Researcher: The target is a PemK/MazF family toxin from a type II toxin-antitoxin system of Actinomycetes: MKDDYHPGDIVLVDLEPSVSGQQGGKRPALVLSASSFNNWPIGLVVIVPITSRDTGFAHHVRVGHDGGLDRPSWAMPEYMRSVTQRRIARLIAQADEATLLSVRVWVDRILGR

The starting design is a 63-residue minibinder: MSKIEQLQKIMAESLNKFITVLAWAYKEFSKGNMSEEEYEKIKRAASKSYKKKFKEVTEILNQ

Co-folded model of the target and the binder:
Amino acid sequence: MKDDYHPGDIVLVDLEPSVSGQQGGKRPALVLSASSFNNWPIGLVVIVPITSRDTGFAHHVRVGHDGGLDRPSWAMPEYMRSVTQRRIARLIAQADEATLLSVRVWVDRILGR
Amino acid sequence: MSKIEQLQKIMAESLNKFITVLAWAYKEFSKGNMSEEEYEKIKRAASKSYKKKFKEVTEILNQ
């Protein structure tokens, strides 16, 4: 199993099937947590889910195909959460630095930092 | 369930609760539904609770 995740990694994650309004299945997400947290033996990672829906919200951060996705996509910082690394199916790509920094700005704002 | 799996569950719950409380508090403060004093108090309490759980989990891992 992969045990070396880094902030900015874009991964395919099995989010809980009980999320209503969508079929269960794997969705892209941006790894936000630091490498030291990701390597902690409890096996968690903090992710920001990615959507292909253009909502127009200022806090939804464009990821696009430069993040290895086949269509325009946006990270949704308000839905960040921890998940077990066992739910990660594979590494898709790495977001560019500007994308990661933009997501961090919104996350910091949400966490009151 | 193994010791690691139990600790994983505990830590994930604590972290998700911390994130949820802070996101909710930020939203309420930004809307003007919460005073600055109330907002700071919630942030401190949530941080204290998370840090306590993080310390507890870490201590068990080192046993």

What does the site offer?

Modeller: The target presents hydrophobic side chains at F37, W40, I42, L44, V46 and M80, and a strand running from R81 to T84. A helix carries W106, R109, I110 and L111, followed by G112 near the chain's end. Every structure and outcome here is computed rather than measured.

Researcher: What's Y26→I, in the binder's first helix, likely to do to binding?

Modeller: Likely diminish it. An aromatic ring gives way to a smaller, branched side chain, but neither design has a reliable pose, so contacts cannot explain the drop.

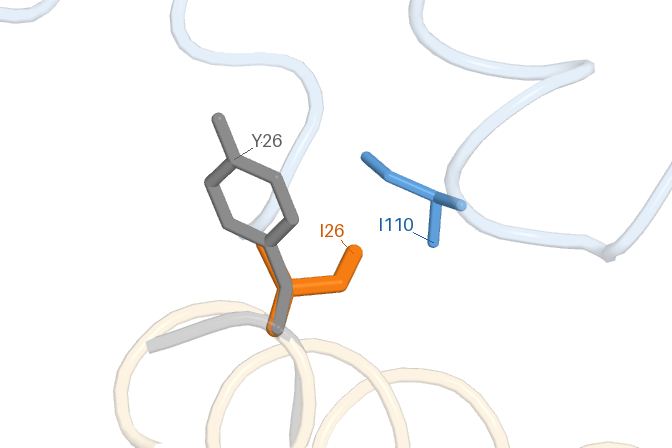
Y26→I near target I110, with the old binder laid onto the new pose; the old side chain is gray, the new one orange and target residues blue. Only one of the repeated predictions is pictured each time, with dashes for its possible hydrogen bonds; the description keeps to bonds found in a majority of the models.

Researcher: Does A23→W, in the same helix, push affinity up or down?

Modeller: Neither direction, the prediction suggests. Tryptophan adds considerable bulk, yet the binder's placement stays uncertain. The starting design remains the incumbent.

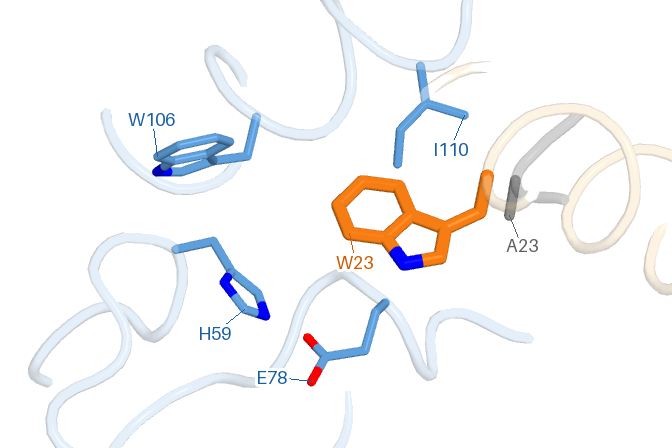
A23→W with target H59, E78, W106 and I110.

Researcher: Is F54→L, in the second helix, enhancing, neutral or detrimental?

Modeller: Neutral, as modelled. Leucine keeps the position hydrophobic without the ring, and the docking remains unresolved.

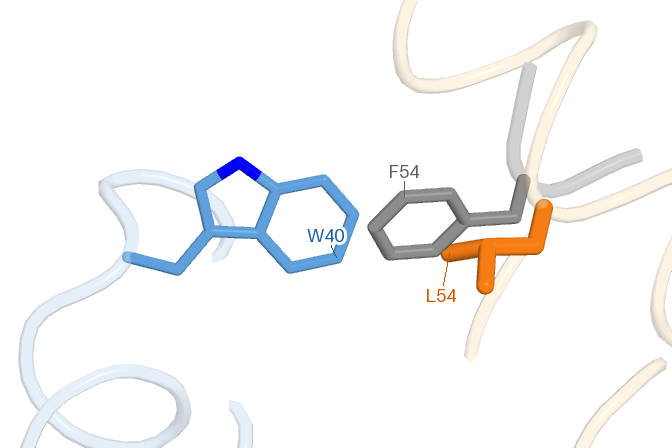
F54→L beside target W40.

Researcher: Is binding preserved in the Y26→F variant?

Modeller: Yes, essentially preserved in the prediction. Only the hydroxyl goes, but without a settled pose this says little about its role at an interface. Tyrosine stays.

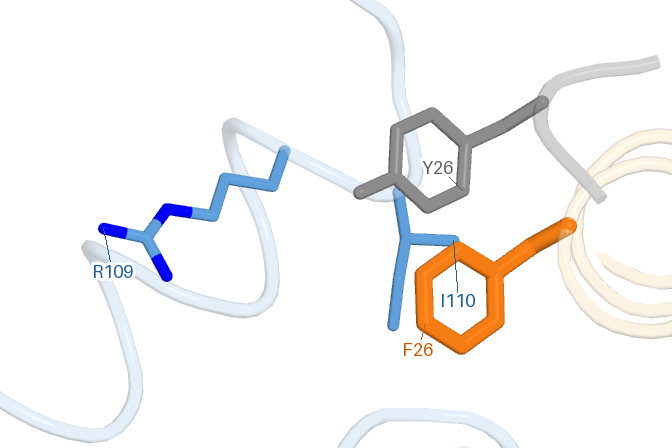
Y26→F with target R109 and I110.

Researcher: With Q8→W in the first helix, is binding increased, decreased or unchanged?

Modeller: Decreased, by the prediction. A flexible polar amide becomes a bulky ring system, though no trustworthy contacts show why that hurts.

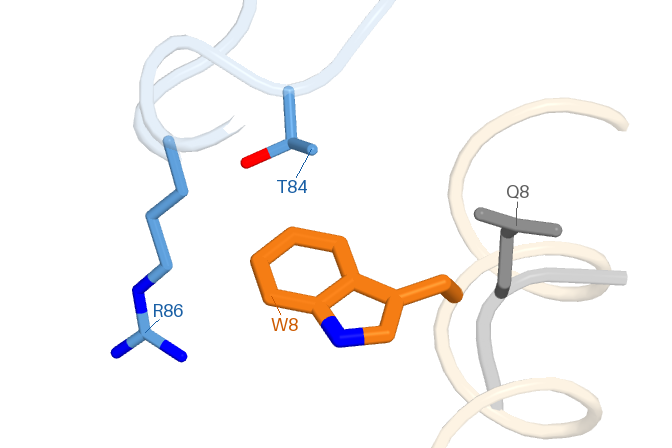
Q8→W near target T84 and R86, with the old binder laid onto the new pose.

Researcher: What's K43→L, in the second helix, likely to do?

Modeller: Likely weaken binding. The mutation removes a positive charge and a hydrogen-bond donor. Either might matter, but the pose is too uncertain to tell.

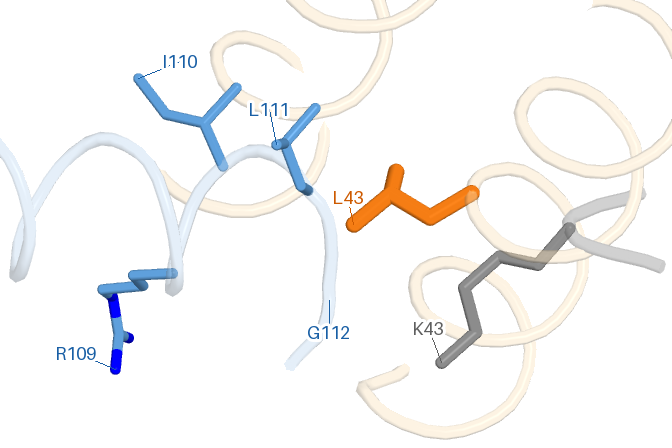
K43→L with target R109, I110, L111 and G112.

Researcher: Which way does Q8→V move affinity?

Modeller: Down, as computed, again without a dependable pose. Both a small and a large hydrophobic replacement fare worse here, which hints that glutamine's polarity or flexibility is useful.

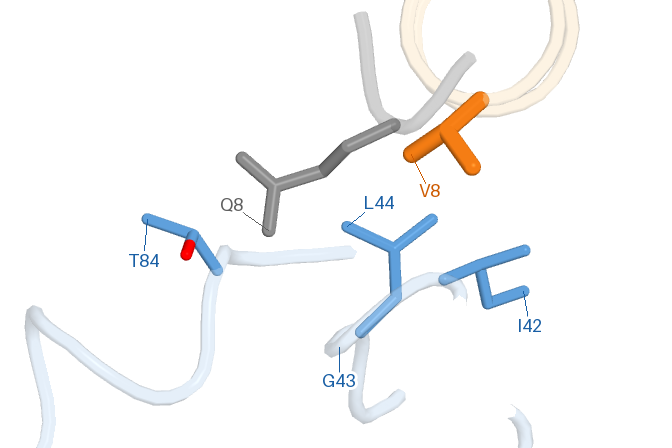
Q8→V with target I42, G43, L44 and T84.

Researcher: How would you classify the effect of L7→A, in the first helix?

Modeller: Enhancing, in the prediction, and this variant becomes the incumbent. The binder now takes a credible pose, in which A7 only grazes target I42. So light a contact hardly explains the gain. Perhaps the larger leucine gets in the way of the helix settling against that target loop.

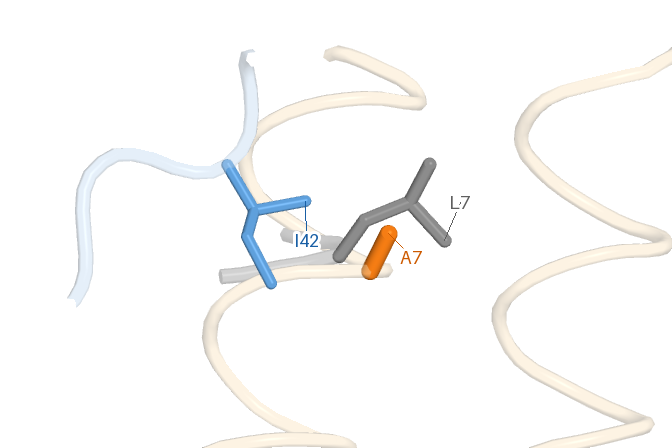
L7→A beside target I42.

Researcher: With A7 carried forward, does Y26→F preserve binding?

Modeller: No, predicted binding is reduced. Binder Y26 rests against target R109 and I110. Phenylalanine keeps both and adds target W106, while binder F18 gains contact with target L111, so the packing does not account for the loss. The hydroxyl may suit the partly polar surroundings of R109, a benefit that could go unseen in the poorly placed starting design.

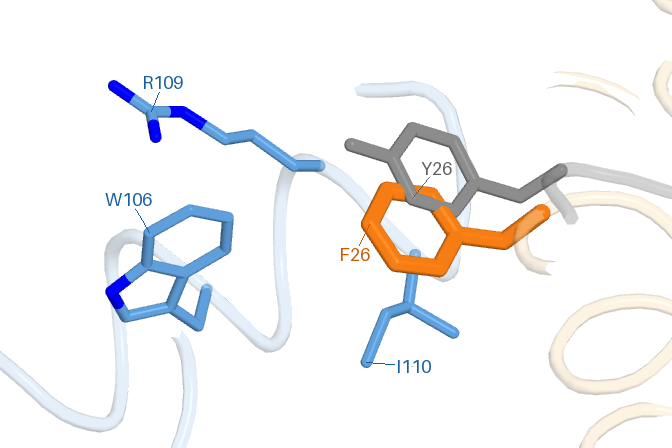
Y26→F with target W106, R109 and I110.

Researcher: Does A12→H, in the first helix, leave binding increased, decreased or unchanged?

Modeller: Greatly increased, as modelled, so H12 joins A7 in the incumbent. Alanine touches only target L44. Histidine keeps that contact and reaches target S82, both packing against it and hydrogen bonding to it. Binder N16 loses its own hydrogen bond to S82, but the exchange appears worthwhile, probably because histidine's polar ring can serve a hydrophobic neighbour and a polar one at once.

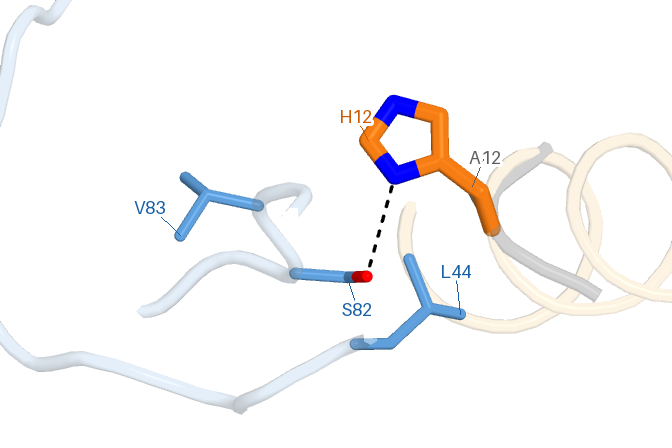
A12→H with target L44, S82 and V83.

Researcher: What's T20→D, further along that helix, likely to do to binding?

Modeller: Likely nothing. Threonine has no consistent contact with the target, whereas aspartate forms a salt bridge with target R81, and binder N16 gains packing and a hydrogen bond there too. Exposed charges are already well served by water, which may be why pairing them brings no net gain. T20 stays.

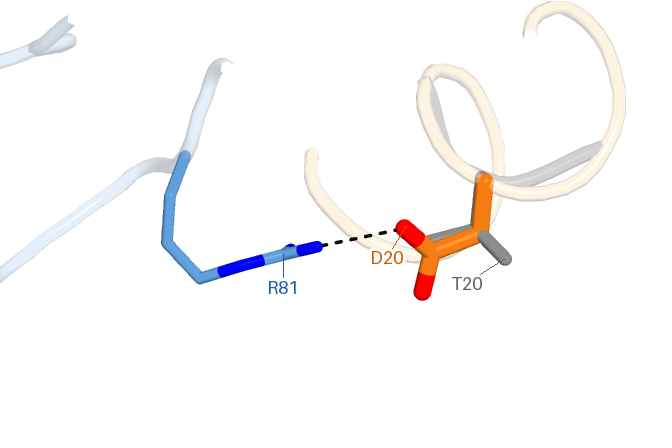
T20→D beside target R81.

Researcher: Does K43→E push affinity up or down?

Modeller: Sharply down, in the prediction. Lysine lies against target G112, while glutamate loses that contact and only brushes target L111. A new hydrogen bond from binder Y39 to the G112 backbone does not make up for it. Backbone carbonyls at the end of the target's helix and the nearby chain terminus plausibly favor a positive charge. That would fit leucine faring worse and the reversed charge far worse.

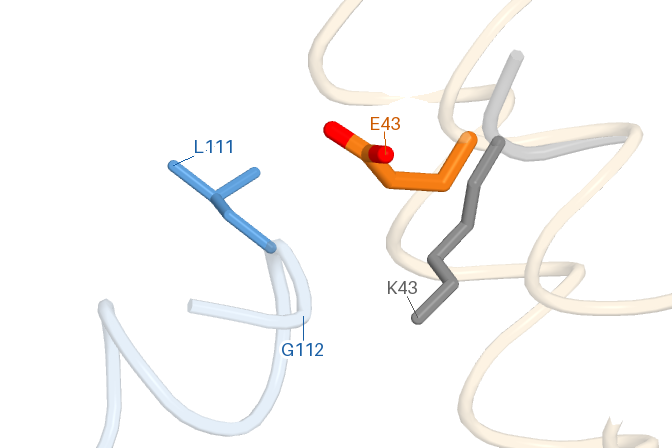
K43→E with target L111 and G112.

Researcher: Is I19→F, in the first helix, enhancing, neutral or detrimental?

Modeller: Enhancing, as computed, and F19 enters the incumbent. Isoleucine contacts target M80 alone, while phenylalanine spans V46, M80 and R81. Binder N16 also comes to rest against R81. The broader ring seems to fill this patch better, and the long carbon stem of an arginine can offer packing surface despite its charged tip.

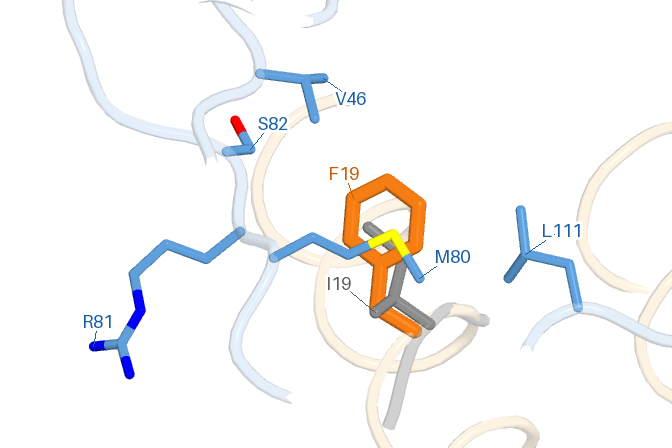
I19→F with target V46, M80, R81, S82 and L111.

Researcher: Is binding preserved in the Q8→R variant?

Modeller: Yes, it is expected to be essentially preserved, and Q8 stays. Both side chains hydrogen bond to the backbone of target I42 and pack against I42 and L44. Arginine gives up target T84 and brings its charge close to target R86, with no evident net cost. A long, flexible hydrogen-bond donor may be what counts, which would also fit the earlier losses with valine and tryptophan.

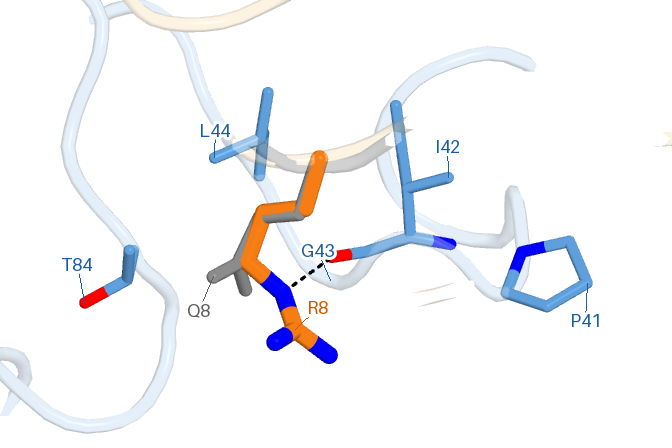
Q8→R with target P41, I42, G43, L44 and T84.

Researcher: Classify binding after A23→S: increased, decreased or unchanged?

Modeller: Unchanged, in the prediction, so alanine is kept. It makes only glancing contact with target E78 and I110, while serine hydrogen bonds to the E78 backbone. That bond may merely repay the cost of taking the hydroxyl out of water.

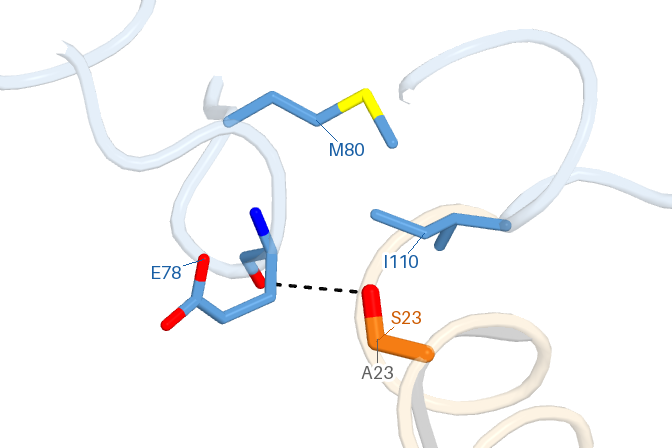
A23→S with target E78, M80 and I110.

Researcher: What's F54→Y likely to do to binding?

Modeller: Likely nothing, and the incumbent stands. Either ring lies against target W40, and the added hydroxyl finds no partner on the target. Since leucine is also neutral, albeit in the uncertain starting design, hydrophobic bulk may matter more here than the exact side chain.

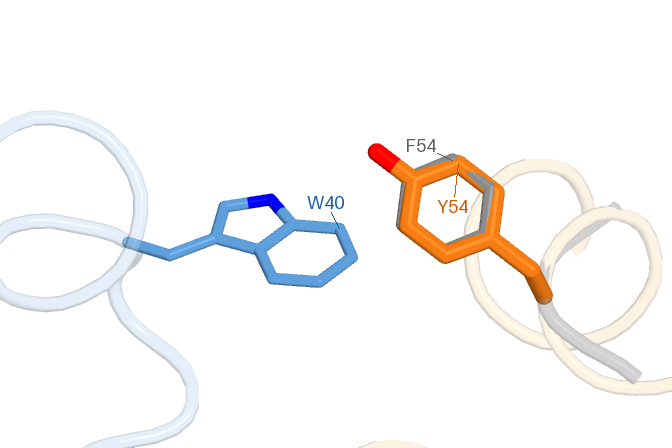
F54→Y beside target W40.

Researcher: Which design comes out best overall?

Modeller: The L7→A/A12→H/I19→F variant, which has a confidently modelled interface and is predicted to bind far better than the start: MSKIEQAQKIMHESLNKFFTVLAWAYKEFSKGNMSEEEYEKIKRAASKSYKKKFKEVTEILNQ

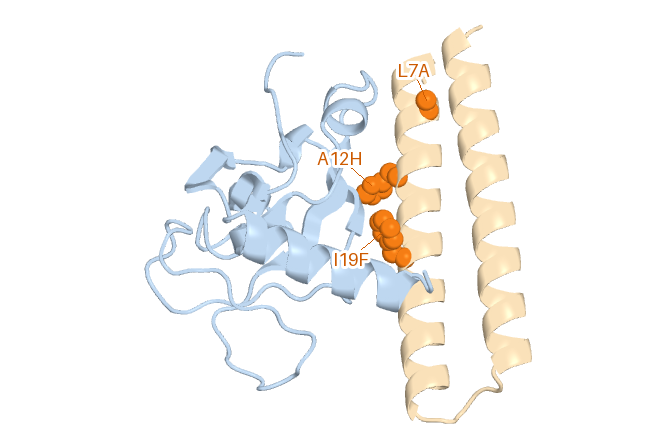
The whole final complex, with the target pale blue, the binder pale orange and the side chains changed by L7→A/A12→H/I19→F as orange spheres.

Researcher: What does this target want from a binder?

Modeller: Along the binder's first helix, the predictions favor a small residue at 7 beside target I42, and a long, flexible donor at 8 for that residue's backbone. They favor histidine at 12, linking target L44 and S82, and an aromatic ring at 19 across target V46, M80 and R81. Tyrosine is preferred at 26, against target R109 and I110.

Other positions in that helix contribute contacts, though no variant tests them. Binder M11 meets target W40, I42 and L44, binder L15 meets F37 and S82, and binder L22 meets L111. Binder N16 lies along target R81 and S82, hydrogen bonding to the S82 backbone in the final model.

On the second helix, the predictions favor lysine at 43, which hydrogen bonds to the backbone of target G112. Binder F54, V57, T58 and L61 gather around target W40, with tyrosine an equal alternative at 54.

They argue against leucine at 7, hydrophobic replacements at 8, giving up tyrosine at 26 and losing the positive charge at 43, above all by reversing it. Extra polar contacts from 20 or 23 bring no predicted benefit, so a new contact alone is no reason to keep a mutation.